# Tuning a nanobody against a Leptospiraceae ChsH2 OB-fold protein

The starting design is a 125-residue nanobody that sits on its target through CDR2 and CDR3. The target is a ChsH2 C-terminal OB-fold domain-containing protein from Leptospiraceae, possibly just one domain of it.

Target: MNTSGELGRTIPAVKCKDCGTPHPKGIAACPACGSMNLEDYEARGTGAIYTYSVNTFVPMGKHKARAPYCMAVVETDDKMRITAIVEMPDANTAKIGDKVQFKAYEDKLTPIFERV

Starting nanobody: QVQLQESGGGLVQAGGSLRLSCAASGHTSSIYAMGWFRQAPGKEREFVGAILFIFNMTSYADSVKDRFTISRDNAKNTVYLEMNNLKPEDTAVYYCAAGKNLYTFFDRERSYAYWGQGTQVTVSS

This is the structural model for those sequences.
């Protein structure tokens, strides 16, 4: 029985066949262990903030309307680490461990999560 | 190639503060993150903290969280480690490291291609 549908959206990824760690697409070698043995994978879209920064200025043009905003490394429930914007009502309330879920890629480049 | 040079180490009393600098030179446009590591006598080198350049996102080891702050002067290709409320267990050689890619495993030594020679920090009680 496939229960992944209840978790909502998944994230296109690769998974290291040697250490099992999933990663966003676009890499040649596993960032966790160095292996080049990667396979296609659909990562869980749920996880938590691993670390973050609250940015009060917008160094990257398209994000001007979002300041202040939370930029984070998210660790998904299946242990993928991905750098993303995490949407929440007040970015200054961001905390390590806040639960998040994947929303979408913005412009095919920036993963967007939302705090749940 | 990138060369890294740490400075600012020294002797300080417990409870004191110290600011380390790491200046990068060479092909610095290829650097996307810088990290600080430390090695106490007889111990493995351990992660202290890092800054990802594109978002100025910082992360710290639990043992130094709330006492240490990493900042960046982009115009000078320099990263700083501001250490406050220093403790004797902070005594170590501190190394600056630089990574060429946006690694989400910035807390791992293997994510860093370039390393400085280290600077000694000694915290007396």
């Amino acid at each position: 029985m496939n229960t992944s549908g209840e978790l909502g959206r998944t994230i296109p990824a690769v998974k290291c066949k040697d250490c099992g760690t999933p990663h966003p697409k676009g890499i040649a070698a596993c960032p966790a262990c160095g292996s080049m043995n990667l396979e296609d994978y659909e990562a869980r879209g749920t996880g938590a903030i691993y670390t973050y920064s609250v940015n009060t200025f917008v160094p990257m043009g398209k994000h001007k309307a979002r300041a202040p905003y939370c930029m984070a490394v998210v660790e998904t429930d299946d242990k993928m680490r991905i750098t993303a914007i995490v949407e929440m009502p007040d970015a200054n309330t961001a905390k390590i461990g806040d639960k998040v879920q994947f929303k979408a890629y913005e412009d095919k480049l920036t993963p967007i999560f939302e705090r749940v | 190639q990138v060369q890294l040079q740490e400075s600012g180490g020294g002797l300080v009393q417990a409870g004191g503060s110290l600011r380390l600098s790491c200046a990068a030179s060479g092909h610095t446009s290829s650097i996307y993150a810088m990290g600080w590591f430390r090695q106490a006598p007889g111990k493995e080198r351990e992660f202290v903290g890092a800054i990802l350049f594109i978002f100025n996102m910082t992360s710290y080891a639990d043992s130094v969280k709330d006492r240490f702050t990493i900042s960046r002067d982009n115009a000078k290709n320099t990263v700083y480690l501001e250490m406050n409320n220093l403790k004797p267990e902070d005594t170590a050689v501190y190394y600056c490291a630089a990574g060429k890619n946006l690694y989400t495993f910035f807390d791992r030594e293997r994510s860093y291609a370039y390393w400085g020679q280290g600077t000694q920090v000694t915290v007396s009680s």

All structures and binding outcomes here are computed, and none is measured. Numbering runs sequentially along each chain rather than following an antibody scheme.

CDR2 lies against the target's strands. The binder's M57 rests on target T51, Y52, S53, M71, A72 and V73, while binder F55 covers target M71 and T83. Binder T58 hydrogen bonds through its backbone to target T51, which binder S59 also touches.

CDR3 spans the strands and the target loop from C30 to G34. On the strands, binder T104 hydrogen bonds to target R81, binder F106 lies on target Y50 and T51, and binder D107 forms a salt bridge with R81. Binder R108 brings a like charge near that same arginine. At the loop, binder Y103, F105 and R110 meet target P31, A32 and C33 between them.

Each mutant carries two swaps and is compared with the incumbent, the best design so far.

## Mutant 1: positions 57 and 104

Swapping M to N at position 57 and T to Q at position 104 is likely a major setback. The model cannot place this mutant reliably, so the old contacts are the only guide.

The binder's M57 spreads a flexible, nonpolar chain over the target's strands, including M71, A72 and V73. Asparagine is shorter and polar, and probably covers that patch poorly. Binder T104 fits against target V73 and R81, where a longer glutamine may disturb the hydrogen bonding. Either swap could be responsible.

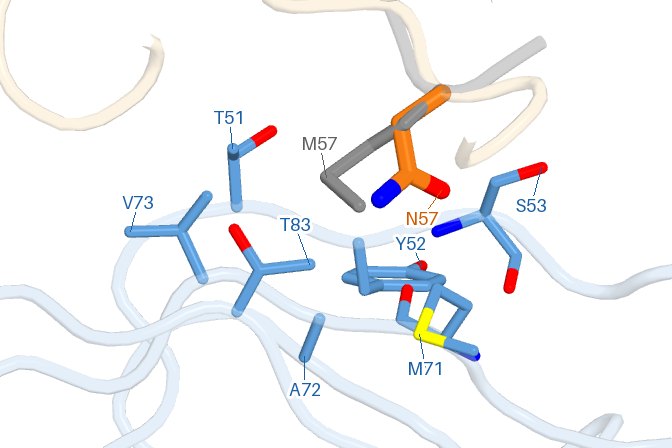
M to N at binder position 57, overlaid on the earlier pose, with the old side chain gray, the new one orange and target residues including T51, M71 and V73 blue. In every panel, a dashed line is a polar contact in that particular model; the text goes by what most predictions agree on, which may be fewer bonds.

## Mutant 2: positions 104 and 110

After T to K at position 104 and R to K at position 110, the binder is predicted to hold on far more loosely than the incumbent does. No dependable pose emerges.

Lysine at 104 would put a long, positive side chain beside target R81, a plausible source of repulsion. At 110 the charge stays, but the arginine that hydrogen bonds to the backbone of target C33 is gone.

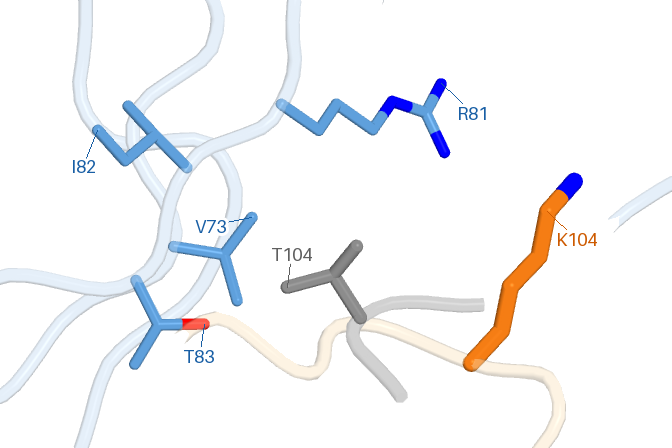
T to K at binder position 104, with target V73, R81, I82 and T83.

## Mutant 3: positions 105 and 106

Here F to K at position 105 and F to L at position 106 lower predicted binding, and leave the docking uncertain.

The binder's F105 nestles among target H23, P31, A32 and R81. A flat ring suits proline and the faces of histidine and arginine, whereas lysine offers no ring and adds charge near R81. Leucine at 106 stays hydrophobic but gives up the aromatic surface lying on target Y50 and T51.

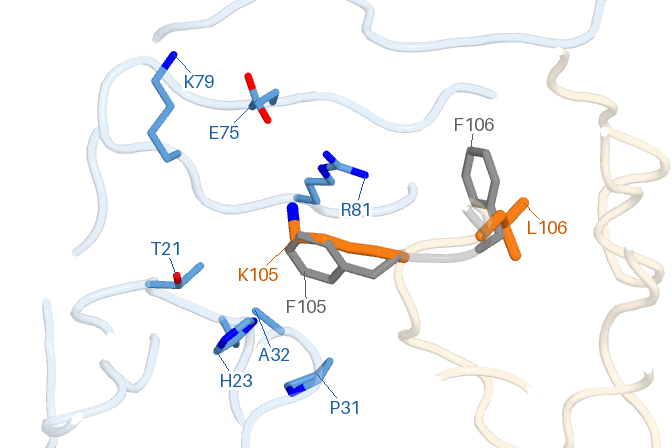
F to K at binder position 105 and F to L at 106, overlaid on the earlier pose, with target H23, P31, A32 and R81.

## Mutant 4: positions 105 and 108

With F to L at position 105 and R to Y at position 108, the binder is expected to bind less strongly. Its placement is again unresolved.

Tyrosine at 108 removes a positive charge near target R81, which sounds helpful, but any benefit fails to carry the pair. Leucine may fill the space between target H23 and P31 less well than a ring, suggesting that hydrophobicity alone is not enough at 105.

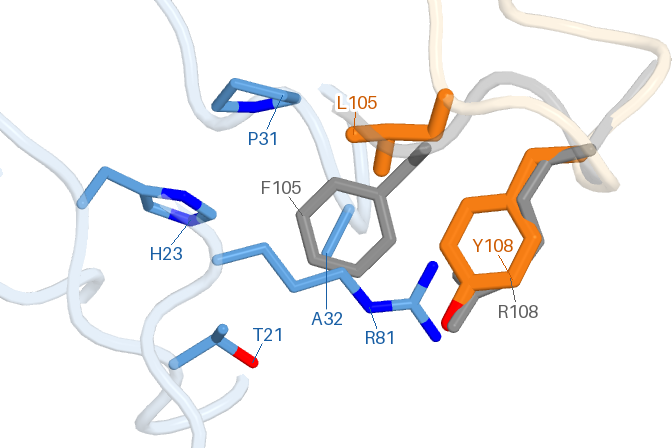
F to L at binder position 105 and R to Y at 108, overlaid on the earlier pose, with target H23, P31, A32 and R81.

## Mutant 5: positions 55 and 108

Predicted binding after F to Y at position 55 and R to P at position 108 is far worse than the incumbent's, with no trustworthy complex to inspect.

The binder's F55 lies on target M71 and T83, where an added hydroxyl might lack room or a partner. Proline at 108 removes the like charge but also restricts the backbone right after binder D107, and could distort CDR3.

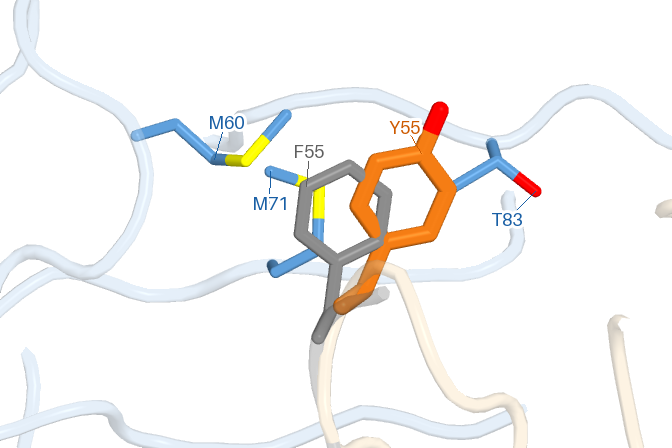
F to Y at binder position 55, overlaid on the earlier pose, with target M60, M71 and T83.

## Mutant 6: positions 102 and 110

From what the model says, L to Y at position 102 with R to H at position 110 likely enhances binding.

The binder's L102 has no consistent target contact, while the new tyrosine settles against target P31. Aromatic rings often pair well with proline. Histidine at 110 still leans on target C33, though it loses arginine's hydrogen bond to that backbone. The added ring contact may outweigh that loss, or the compact histidine may fit the loop better. Both swaps carry forward in the new incumbent.

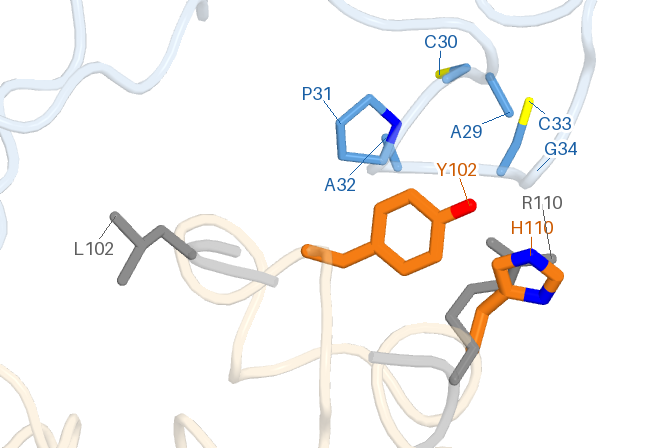
R to H at binder position 110 and L to Y at 102, with the target stretch from A29 to G34.

## Mutant 7: positions 102 and 103

Swapping Y to G at position 102 and Y to K at position 103 is likely a severe setback, and the model finds no convincing arrangement.

Glycine deletes the ring that meets target P31 and makes CDR3 more flexible. The binder's Y103 only grazes target T83 in the incumbent, so its contacts explain little, though it may help shape the loop.

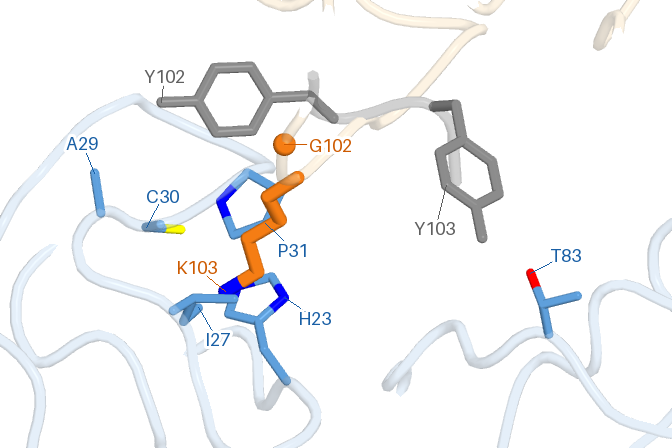
Y to G at binder position 102 and Y to K at 103, overlaid on the earlier pose, with target H23, P31 and T83.

## Mutant 8: positions 52 and 105

After L to R at position 52 and F to Y at position 105, the modelled grip is much looser than the incumbent's, and the pose is unreliable.

The binder's L52 just brushes target V73, so arginine would bring bulk and charge toward a nonpolar spot. Tyrosine keeps the ring at 105, but its hydroxyl may not fit among target H23, P31, A32 and R81. The tyrosine could also be harmless, with arginine doing the damage.

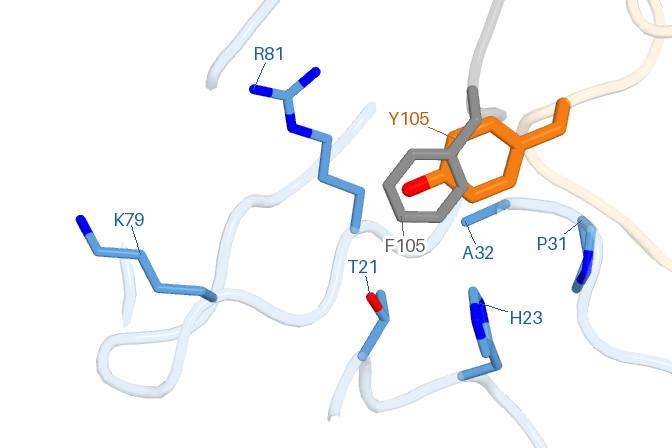
F to Y at binder position 105, with target T21, H23, P31, A32, K79 and R81.

## Mutant 9: positions 104 and 107

Here T to D at position 104 and D to W at position 107 sharply lower predicted binding. The mutant has no well-defined position on the target.

Aspartate near target R81 looks attractive, but it would also put a charge against target V73, where threonine offers a methyl group. Meanwhile, tryptophan removes binder D107's salt bridge to R81 and its hydrogen bond to target Y50. Moving the acid along the loop apparently does not make up for these changes.

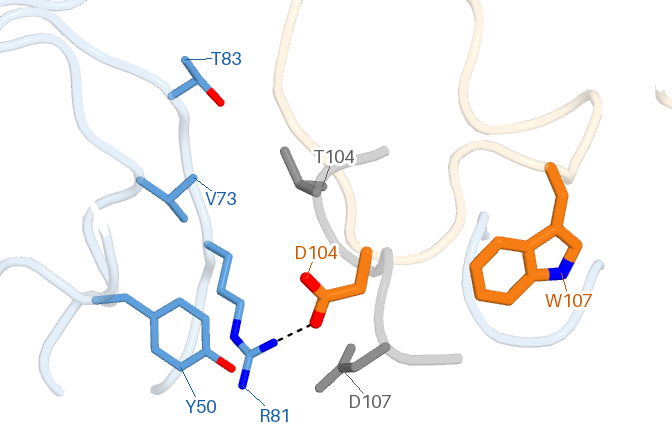
T to D at binder position 104 and D to W at 107, with target Y50, V73, R81 and T83.

## Mutant 10: positions 52 and 111

Given L to P at position 52 and S to L at position 111, the binder is expected to bind much less strongly. No firm pose is found.

The old contacts are marginal, binder L52 with target V73 and binder S111 with target P31, and do not explain so large a drop. Proline may bend the start of CDR2, or leucine may crowd the target loop.

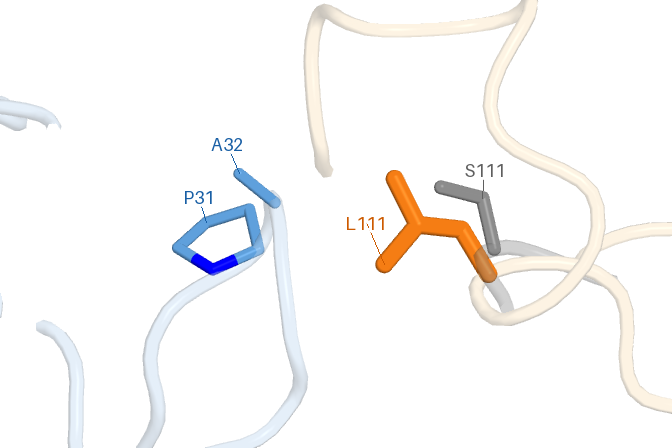
S to L at binder position 111, overlaid on the earlier pose, with target P31 and A32.

## Mutant 11: positions 54 and 111

Predicted binding after I to P at position 54 and S to N at position 111 is better than the incumbent's.

Where serine only skims target P31, asparagine hydrogen bonds to its backbone. An amide suits an exposed carbonyl and reaches farther than serine's hydroxyl. Neither residue at 54 keeps a steady target contact, so any contribution from proline is probably indirect, perhaps through CDR2's shape.

Elsewhere, binder T104 regains a hydrogen bond to the backbone of target R81. Binder S59 loses touch with target T51, and binder D107 loses its hydrogen bond to target Y50. Both swaps are kept, making this the incumbent.

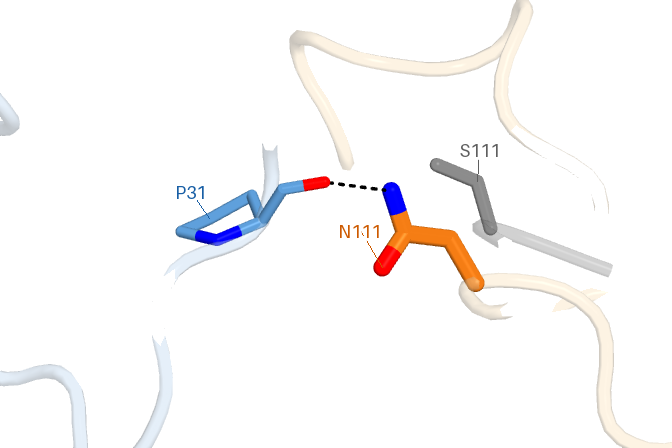
S to N at binder position 111, with target P31.

## Mutant 12: positions 102 and 108

By the model's account, Y to L at position 102 with R to Y at position 108 likely diminishes binding.

In the current incumbent, binder Y102 rests on target T83 and hydrogen bonds to it. Going back to leucine leaves no lasting contact. Binder R108 now hydrogen bonds to the backbone of target A32, which the replacement tyrosine hardly reaches. Those losses plausibly outweigh any relief from removing the positive charge near target R81.

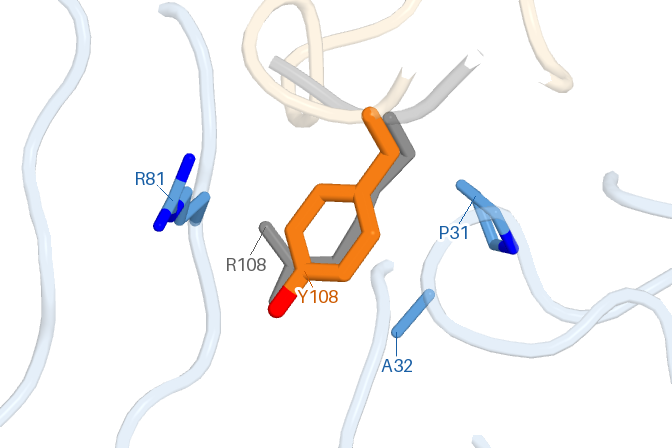
R to Y at binder position 108, with target P31, A32 and R81.

## Mutant 13: positions 55 and 111

Swapping F to L at position 55 and N to M at position 111 is likely a large setback, with no credible docked structure.

The binder's F55 sits against target N55 and M71, and its backbone hydrogen bonds to target S53. Leucine could keep that bond but offers less surface. Methionine at 111 cannot reproduce asparagine's side-chain hydrogen bonding at target P31.

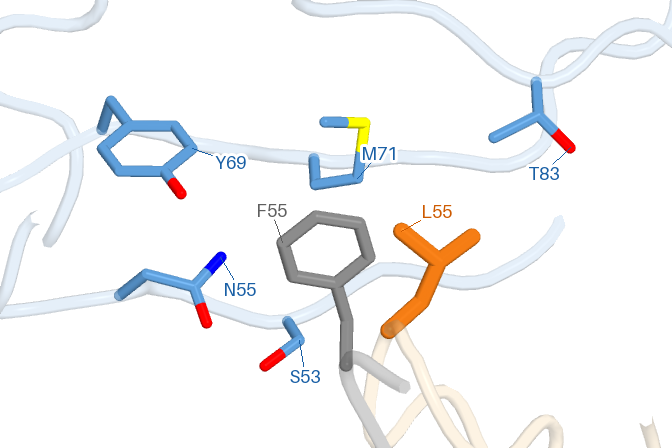
F to L at binder position 55, overlaid on the earlier pose, with target S53, N55, Y69, M71 and T83.

## Mutant 14: positions 58 and 105

After T to Q at position 58 and F to E at position 105, the binder is predicted to hold on far more loosely. Where it would sit is unclear.

Binder T58 bonds to target T51 through its backbone, which glutamine could also do in principle. The likelier problem is glutamate at 105. It might attract target R81, but it replaces a ring enclosed by target T21, H23, P31, A32 and R81 with a charge that is costly to bury.

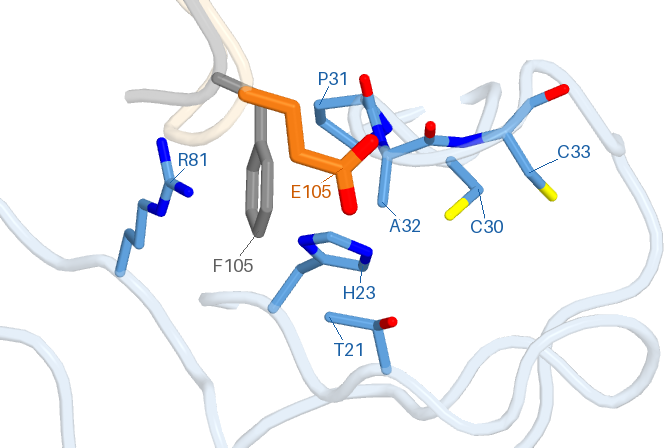
F to E at binder position 105, overlaid on the earlier pose, with target T21, H23, P31, A32 and R81.

## Mutant 15: positions 106 and 110

Here F to Y at position 106 and H to R at position 110 greatly lower computed binding.

Tyrosine at 106 keeps contact with target Y50 but loses target T51, and binder M57 comes off T51 as well. The hydroxyl may be nudging the binder away from that strand. Arginine at 110 still touches target C33, but lacks the hydrogen bond that the incumbent's histidine makes to the backbone of target P31. Both regions lose something, so neither swap can take all the blame.

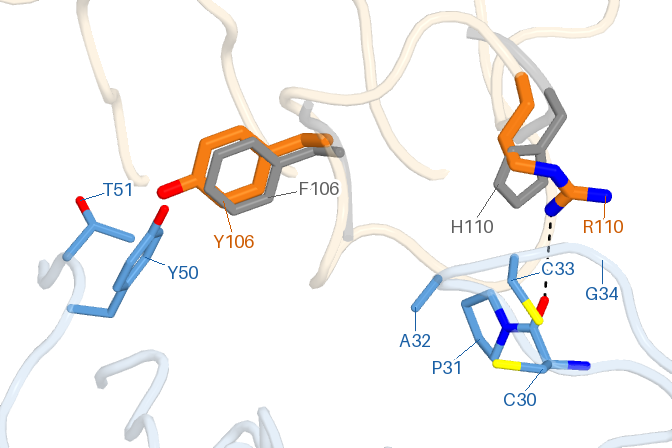
H to R at binder position 110 and F to Y at 106, with target P31, C33, Y50 and T51.

## Mutant 16: positions 105 and 106

With F to P at position 105 and F to L at position 106, the binder is expected to bind far less strongly, and its pose cannot be pinned down.

This removes both the ring by target H23 and P31 and the ring on target Y50 and T51. Proline also constrains the backbone beside binder T104, which could upset the hydrogen bonds to target R81.

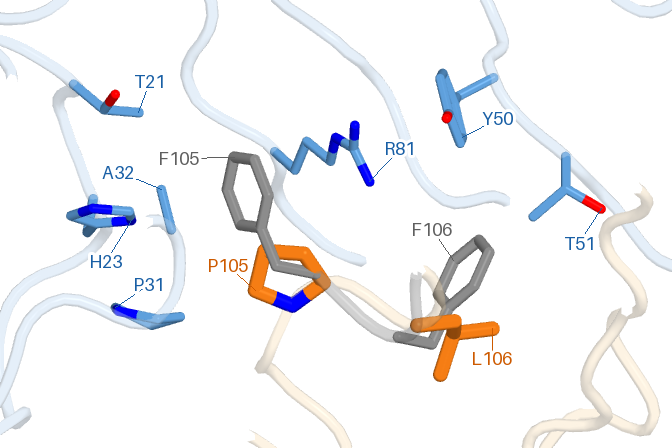
F to P at binder position 105 and F to L at 106, overlaid on the earlier pose, with target H23, P31, Y50, T51 and R81.

## Mutant 17: positions 106 and 111

Predicted binding after F to G at position 106 and N to F at position 111 is much worse than the incumbent's. The model settles on no clear binding mode.

Glycine leaves no side chain to cover target Y50 and T51. Phenylalanine at 111 cannot donate a side-chain hydrogen bond to target P31 and may be too bulky. Like leucine and methionine before it, it is a large nonpolar residue in a spot that seems to prefer a small polar one.

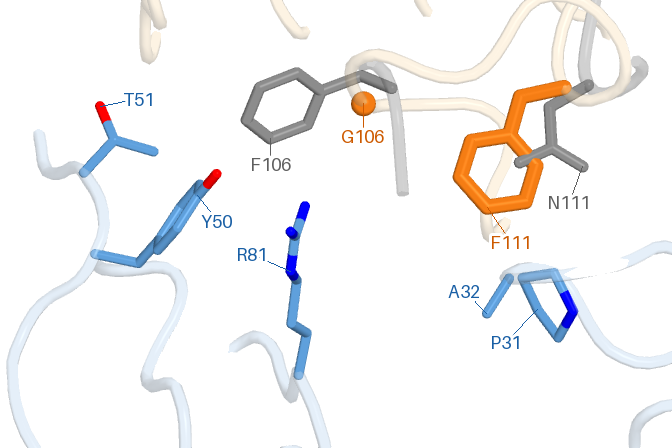
N to F at binder position 111 and F to G at 106, overlaid on the earlier pose, with target P31, A32, Y50 and T51.

## The best design and what this target wants

The best design is mutant 11, which differs from the start by I to P at position 54, L to Y at 102, R to H at 110 and S to N at 111. It is predicted to bind far better than the starting nanobody, with moderate confidence in the modelled interface.

Final nanobody: QVQLQESGGGLVQAGGSLRLSCAASGHTSSIYAMGWFRQAPGKEREFVGAILFPFNMTSYADSVKDRFTISRDNAKNTVYLEMNNLKPEDTAVYYCAAGKNYYTFFDREHNYAYWGQGTQVTVSS

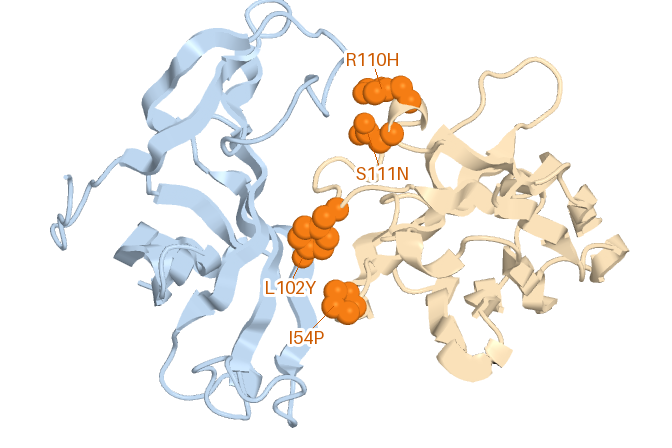
The whole final complex, with the target pale blue, the binder pale orange and the side chains that differ from the start as orange spheres.

Since the swaps come in pairs, preferences at single positions are inferences. On the target's strands, the predictions favor nonpolar cover: binder M57 across the patch around M71 and V73, F55 on M71, and F106 on Y50 and T51. Backbone hydrogen bonds from binder positions 55 and 58 help align CDR2.

Around target R81, they favor a compact threonine at binder position 104, an acid at 107 and phenylalanine at 105. Every mutant that replaces that ring is predicted to bind worse, whether the substitute is charged, aliphatic or even tyrosine.

Along the target's loop, they favor hydrogen bond donors that reach the backbone, with binder H110 and N111 at P31 and R108 at A32. Tyrosine at binder position 102 adds both packing and a hydrogen bond at target T83.

The predictions argue against charged or longer residues at 104, large nonpolar residues at 111, and shrinking or hydroxylating the interface phenylalanines. They also give no reason to remove binder R108 simply because it sits near another arginine.